Q: The target is a DapH/DapD/GlmU-related protein from the Terrabacteria group, possibly a single domain of it.

Target sequence: MLDGAAITIGDDVLIGPKVGIYTPNHAFDLGERIAGACDAHPVTIGDGVWIAGGVTILPGVSIGAGSIIGAGSVVTRDVPAGVIAAGNPARVLRAITEADRTGYVAQH

Starting minibinder: SLEELASTTLNVDGVEYEVTVYRRGDKLLLIIKNKETGDSMIGSRSLRFAPPSGRARQLFSRLAEAVESGDDDEARELLREFVRVMARQ

A: All structures and binding effects here are computed predictions, not measurements.

Q: What does the binder gain or lose with p.Ser69Ala/p.Val85Ile? These residues, in helices 1 and 2, have no steady target contact.

A: The pair is computed to be favorable and becomes the baseline. Ala69 stays out of contact, Ile85 grazes target Trp50, and binder Asp39 loses its salt bridge to target Lys18. The longer hydrophobic side chain may suit the tryptophan ring, though neither replacement is isolated.

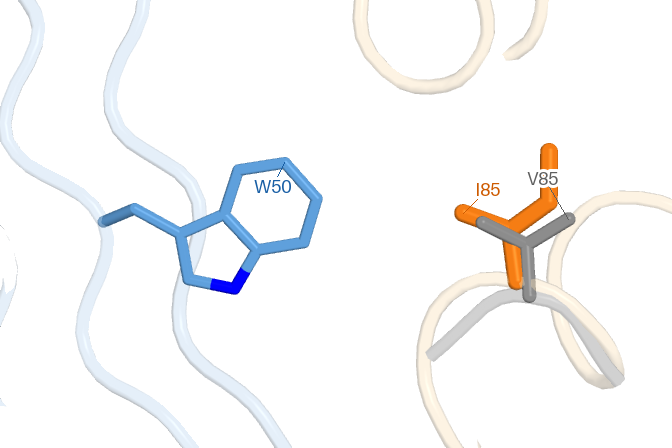
p.Val85Ile beside target Trp50, with the old side chain gray, the new one orange and the target blue. Here and below, any dashes link polar atoms that lie close in one sampled model; the text goes by what most predictions agree on, which may be fewer bonds.

Q: And p.Leu29Val/p.Gly38Glu/p.Ala56Gly? Of these, only Ala56 in helix 1 makes steady contact, against target Trp50.

A: This round is computed to be strongly unfavorable, so the baseline stands. No reliable binding mode emerges. Glycine removes a packing methyl group and can loosen a helix, but either strand replacement could also contribute.

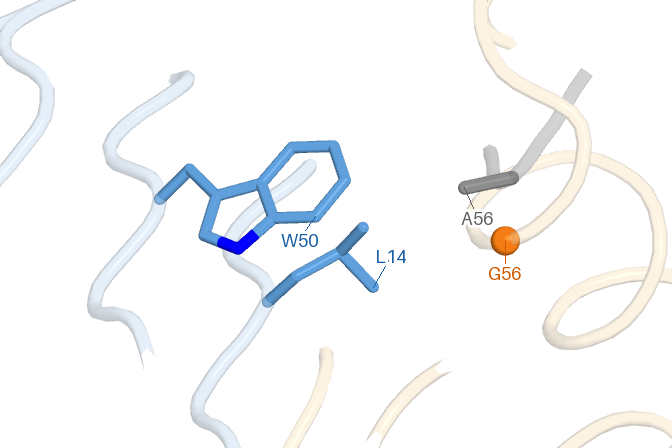
p.Ala56Gly with target Leu14 and Trp50.

Q: What about p.Leu2Met/p.Phe49Arg, at two loop positions without lasting target contacts?

A: Computed to be favorable, both join the baseline. Met2 remains uninvolved, while Arg49 forms a salt bridge with target Asp11. A positive charge beside that acidic loop is the likelier explanation.

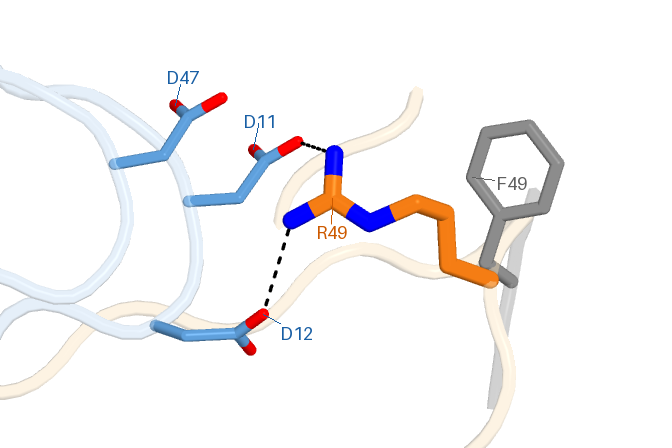
p.Phe49Arg with target Asp11, Asp12 and Asp47.

Q: Next is p.Asp39Pro/p.Ala56Gly. Asp39 in strand 4 rests against target Lys18, and Ala56 against target Trp50.

A: The combination is computed to be highly unfavorable and is dropped. Pro39 packs against target Pro17 and Lys18, but Gly56 leaves Trp50, as does binder Met86, and other contacts shift. Both rounds with Gly56 fare badly, which suggests the alanine matters, although proline also suits strands poorly.

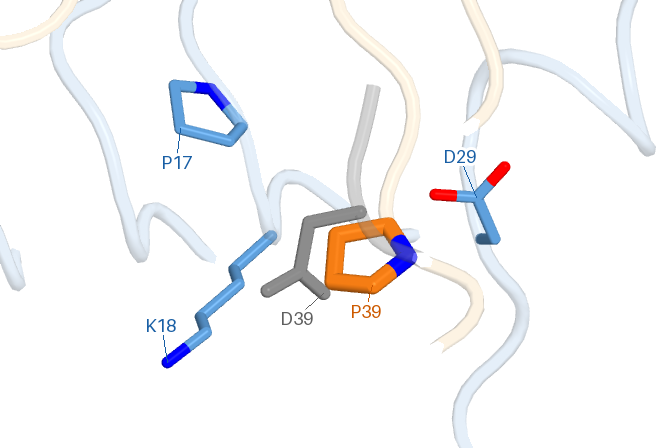
p.Asp39Pro with target Pro17, Lys18 and Asp29.

Q: How does p.Ser44Gly/p.Ser46Asp/p.Met86Val fare? In strand 4, Ser44 hydrogen-bonds to the target backbone at Gly10, Asp12 and Val13, and Ser46 touches target Asp11. Met86 in helix 2 covers target Leu14 and Trp50.

A: It is computed to be very unfavorable and is discarded. The binder has no dependable placement. Losing the hydroxyl at 44, putting an acid beside target Asp11 and shortening a hydrophobic contact could each hurt.

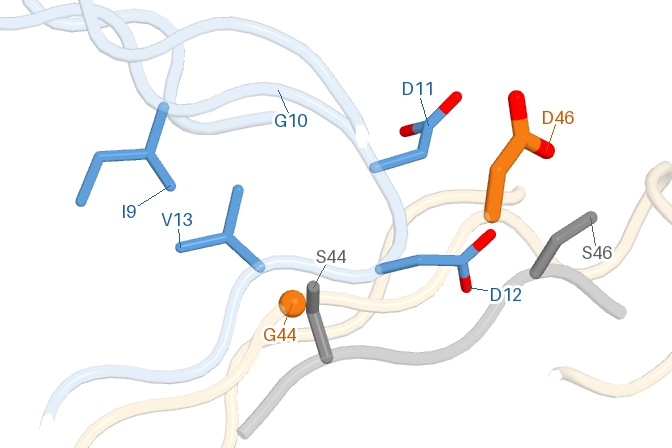
p.Ser44Gly/p.Ser46Asp with the target stretch from Ile9 to Val13.

Q: Suppose the round is p.Ser44Leu/p.Phe82Leu/p.Arg88Lys. Ser44 has those same hydrogen bonds; in helix 2, Phe82 contacts target Leu14 and Arg88 brushes target His108.

A: The set is computed to be strongly unfavorable, leaving the baseline unchanged. Leu44 keeps the main-chain pairing and meets target Ile9, but cannot supply serine's side-chain hydrogen bonds. Leu82 and Lys88 fall out of contact, so polar and hydrophobic losses probably combine.

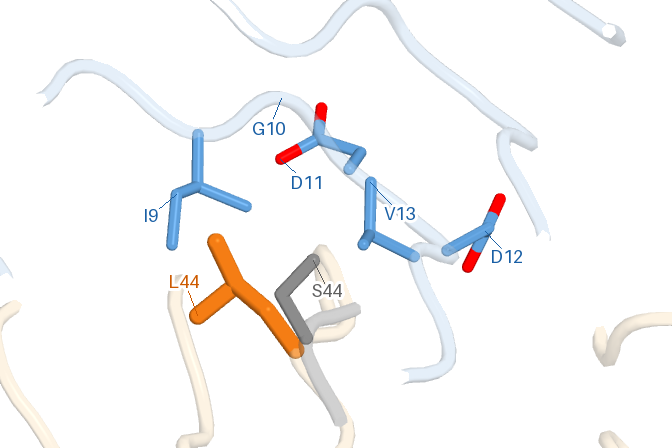
p.Ser44Leu with target Ile9 through Val13.

Q: What happens with p.Lys27Glu/p.Ile85Val? Lys27 in strand 3 lies against target Gly10 and forms a salt bridge with target Asp11, while Ile85 grazes Trp50.

A: These are computed to be highly unfavorable and are not kept. Val85 still grazes the tryptophan, whereas Glu27 puts a negative charge near target Asp11. Turning attraction into repulsion is probably the main cost.

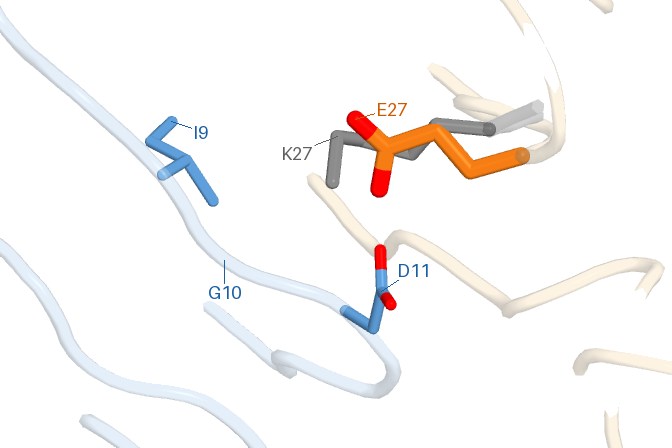
p.Lys27Glu with target Ile9, Gly10 and Asp11.

Q: And p.Lys27Tyr/p.Ser40Gln? Lys27 has its salt bridge, and Ser40 in strand 4 only skims target Gly16, Pro17 and Lys18.

A: The baseline stays, as this pair is computed to be unfavorable. Gln40 skims the same residues, and Tyr27 hydrogen-bonds to the backbone of target Ile9. That bond apparently does not make up for the lost charge pairing.

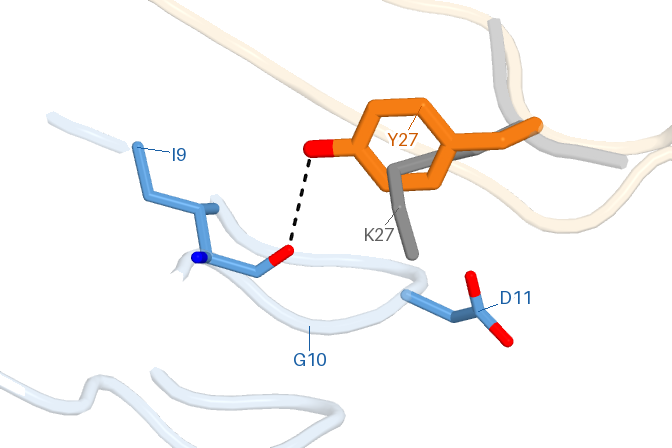
p.Lys27Tyr with target Ile9, Gly10 and Asp11.

Q: Consider p.Arg57Gln/p.Gln89Lys. Arg57 in helix 1 hydrogen-bonds to the backbone of target Asp12 and Gly48 and lies against Leu14. The terminal Gln89 contacts target Trp50 and Ala52.

A: This is computed to be very unfavorable and is set aside. Gln57 retains the Leu14 contact without the hydrogen bonds, and Lys89 merely brushes target Ala71. Arginine's reach and multiple donors likely matter, though the terminal packing disappears too.

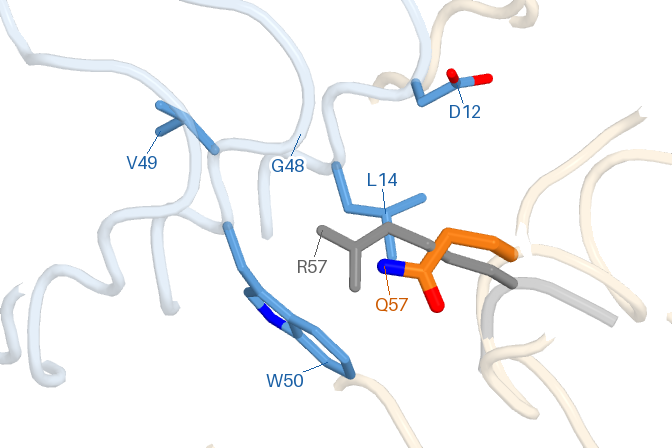
p.Arg57Gln with target Asp12, Leu14, Gly48, Val49 and Trp50.

Q: What comes of p.Ser7Arg/p.Ser46Asn/p.Leu47Ile? Ser46 touches target Asp11; Ser7 in strand 1 and the loop residue Leu47 have no steady target partner.

A: The trio is computed to be favorable and forms the new baseline. Asn46 hydrogen-bonds to target Asp11, while Arg7 and Ile47 stay out of contact. Binder Lys27 gains hydrogen bonds to the backbone of target Ile9 and Gly10, and binder Phe60 meets target Leu14. An amide donor plausibly suits the carboxylate, but its share is not isolated.

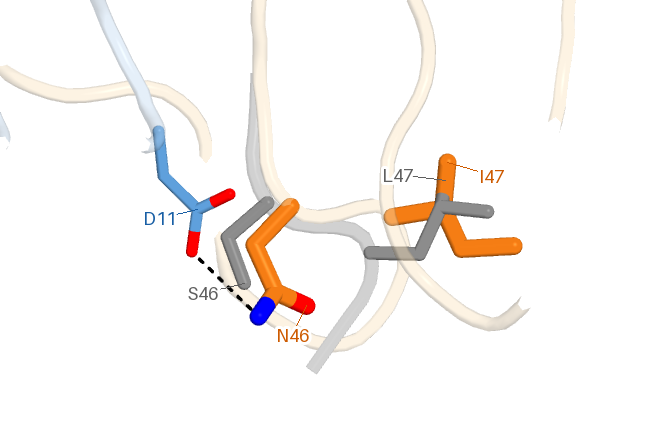
p.Ser46Asn/p.Leu47Ile with target Asp11.

Q: How about p.Arg24Gln/p.Leu29Ile, in strands 2 and 3, where neither residue steadily touches the target?

A: The effect is computed to be about neutral, and the baseline is retained. Neither new residue makes contact, which fits the result, although binder Lys27 loses its bond to target Gly10.

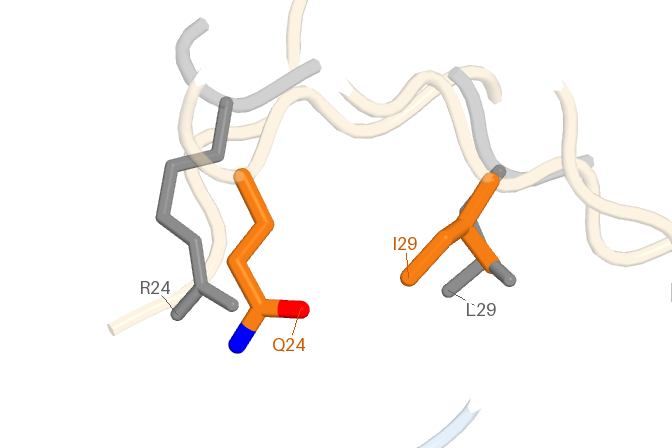
p.Arg24Gln/p.Leu29Ile, with no target residue close enough to draw.

Q: Then p.Asn46Glu/p.Pro52Met/p.Ser53Glu? Asn46 bonds to target Asp11; in the following binder loop, Pro52 rests on target Asp12 and Ser53 brushes target Val105.

A: Computed to be strongly unfavorable, this round is dropped. Glu46 sets like charge against target Asp11, a likely penalty. Met52 touches target Asp12 and Gly48, and Glu53 still brushes Val105, but binder Phe60 and Met86 both leave target Leu14.

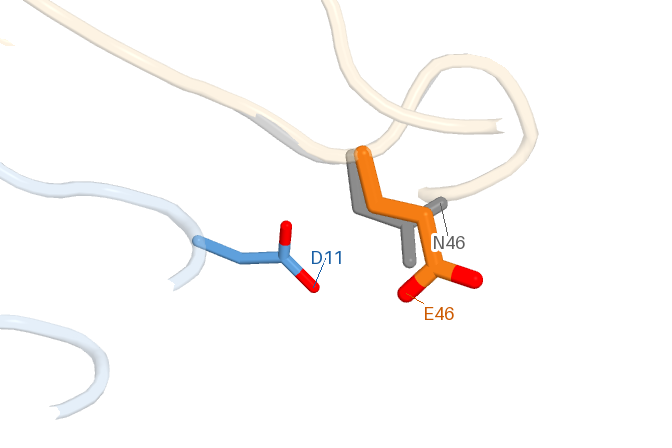
p.Asn46Glu with target Asp11.

Q: What does p.Lys35Leu/p.Ser40Val do? Lys35 is a loop residue with no steady contact, and Ser40 skims target Gly16 to Lys18.

A: It is computed to be unfavorable and is not adopted. Both positions keep their contact patterns, while binder Phe60 loses target Leu14. The contacts offer no clear explanation.

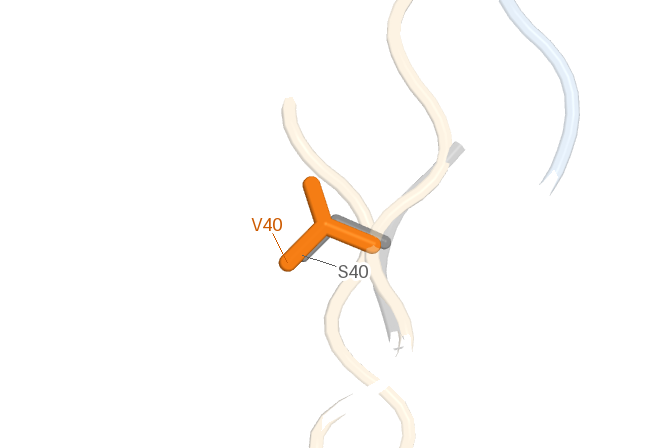
p.Ser40Val, with no target residue near enough to show.

Q: And p.Arg24Gln/p.Ala87Met? Neither Arg24 nor Ala87, in helix 2, has a lasting target contact.

A: The pair is computed to make little difference, so the baseline holds. Gln24 stays uninvolved, and Met87 reaches target Pro17 while binder Phe60 loses target Leu14. One hydrophobic contact may simply offset the other.

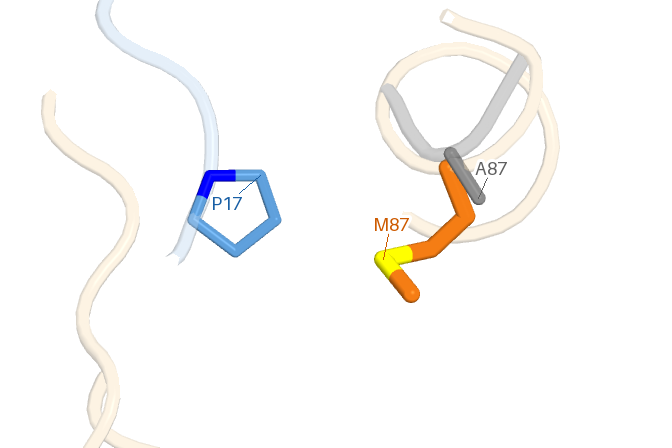
p.Ala87Met with target Pro17.

Q: What of p.Ser53Arg/p.Ala56Asp, where Ser53 brushes target Val105 and Ala56 sits against target Trp50?

A: This is computed to be highly unfavorable and is discarded. Arg53 only grazes target Glu98 and Arg101. Asp56 stays against Trp50, but binder Arg57 loses a bond to the backbone of target Val49, and binder Met86 leaves Leu14. A carboxylate probably fits this hydrophobic spot poorly.

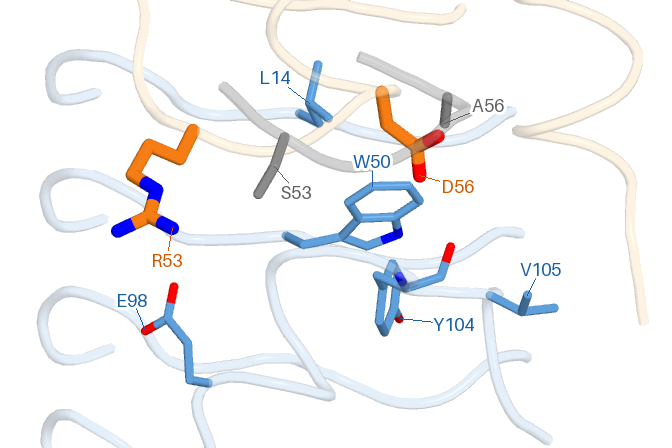
p.Ala56Asp/p.Ser53Arg with target Leu14, Trp50, Glu98, Tyr104 and Val105.

Q: How does p.Asn46Gly/p.Arg55Ser turn out? Asn46 bonds to target Asp11, and Arg55 in helix 1 lightly touches target His108.

A: It is computed to be very unfavorable, so the baseline remains. Gly46 scarcely reaches Asp11, Ser55 loses contact, and binder Lys27 gives up its bonds to target Ile9 and Gly10. Asparagine may help organize this polar network.

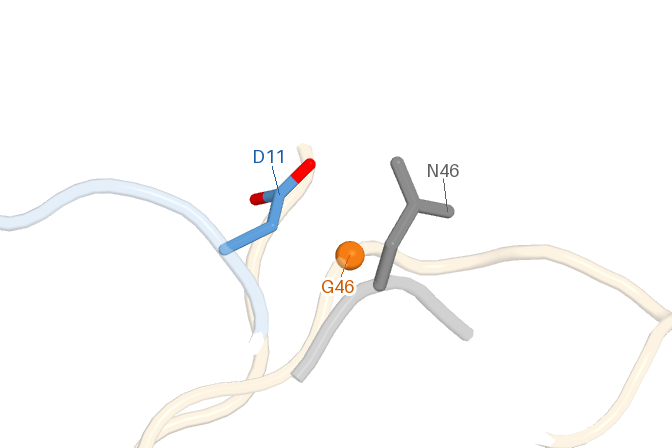
p.Asn46Gly with target Asp11.

Q: Take p.Lys27Leu/p.Gln89Asp. Lys27 bonds to the backbone of target Ile9 and Gly10 and pairs with Asp11; Gln89 now lies against target Ala52 and Ala71.

A: These replacements are computed to be unfavorable and are left out. Leu27 only skims lysine's three partners, and Asp89 has no steady contact. Leucine offers neither charge nor a side-chain donor, which probably explains part of the loss.

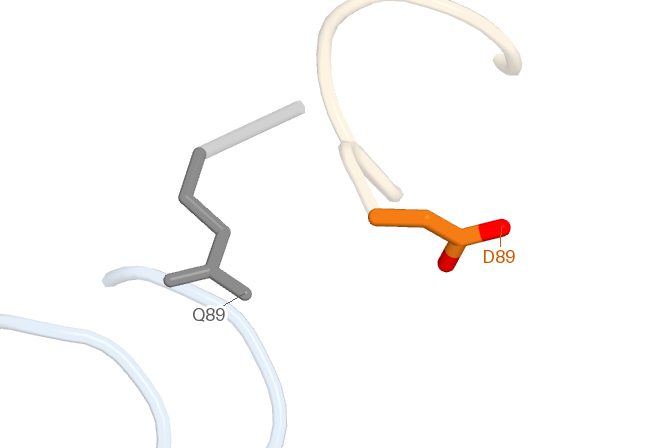
p.Gln89Asp, with the old binder laid onto the new pose and no target residue close enough to draw.

Q: What about p.Gly43Met/p.Asn46Lys? Gly43 in strand 4 lightly contacts target Val13 and Leu14, and Asn46 bonds to target Asp11.

A: The round is computed to be strongly unfavorable and is not kept. No trustworthy complex is predicted. Lysine could in principle pair with Asp11, so crowding by methionine is a reasonable suspect, but the two cannot be separated.

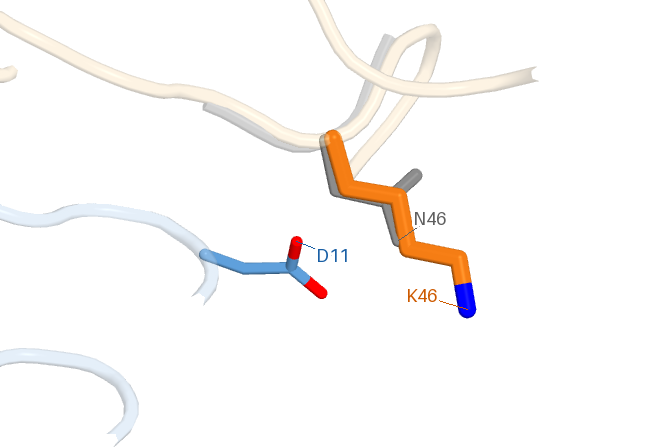
p.Asn46Lys with target Asp11.

Q: And p.Ile42Phe/p.Ser44His? Ile42 in strand 4 packs against target Ile15 and pairs with its backbone, while Ser44 bonds to target Gly10, Asp12 and Val13.

A: Together they are computed to be highly unfavorable, and the baseline stands. The binder finds no convincing position. Two bulky rings may keep the binder and target strands from pairing.

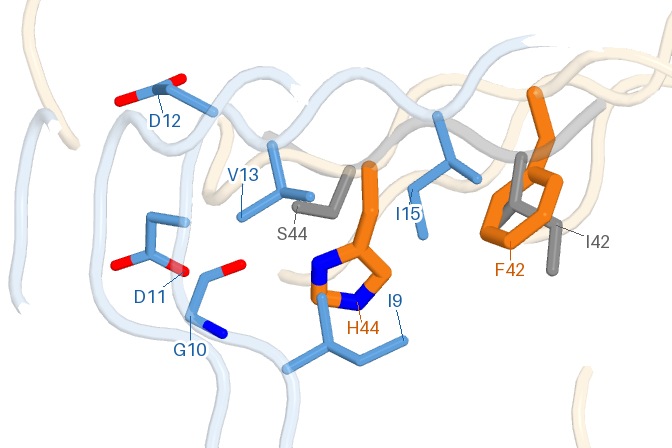
p.Ser44His/p.Ile42Phe with target Ile9 through Val13 and Ile15.

Q: Which design comes out best overall?

A: The one carrying p.Leu2Met/p.Ser7Arg/p.Ser46Asn/p.Leu47Ile/p.Phe49Arg/p.Ser69Ala/p.Val85Ile. It is computed to be far more favorable than the start, with a confidently predicted interface.

Final sequence: SMEELARTTLNVDGVEYEVTVYRRGDKLLLIIKNKETGDSMIGSRNIRRAPPSGRARQLFSRLAEAVEAGDDDEARELLREFVRIMARQ

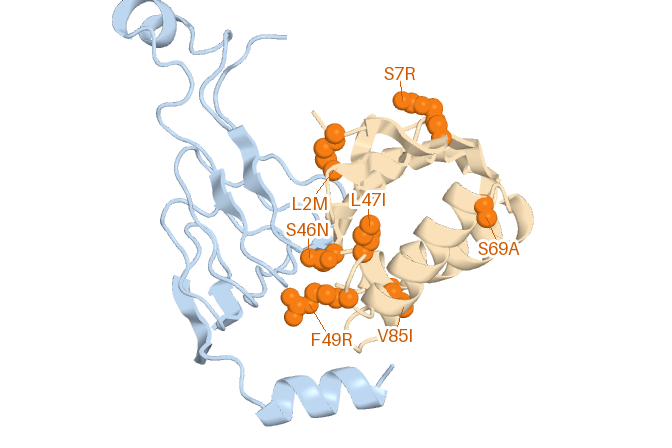
The whole final complex, with the target pale blue, the binder pale orange and side chains that differ from the start as orange spheres.

Q: What does this target want from a binder?

A: The predictions favor a strand paired with target Asp12, Val13 and Ile15 through binder Ile42 and Ser44, with a small hydroxyl side chain at 44 and probably glycine at 43. Alongside, binder Met41 covers target Gly16 and Pro17, and binder Asp39 again pairs with target Lys18.

Around target Asp11 they favor positive charge and hydrogen-bond donors, namely binder Lys27 and Asn46; the Arg49 salt bridge is not among the final steady contacts. Binder Arg57 supplies long-reaching donors to the backbone of target Asp12, Gly48 and Val49. Target Leu14 and Trp50 call for hydrophobic cover from binder Ala56, Phe60, Phe82, Ile85 and Met86.

Since replacements come in groups, individual effects remain inferences. Still, the predictions argue against acids at binder positions 27 and 46, bulky residues at 42 to 44, glycine or aspartate at 56, and removing the side-chain donors at 27, 44, 46 or 57.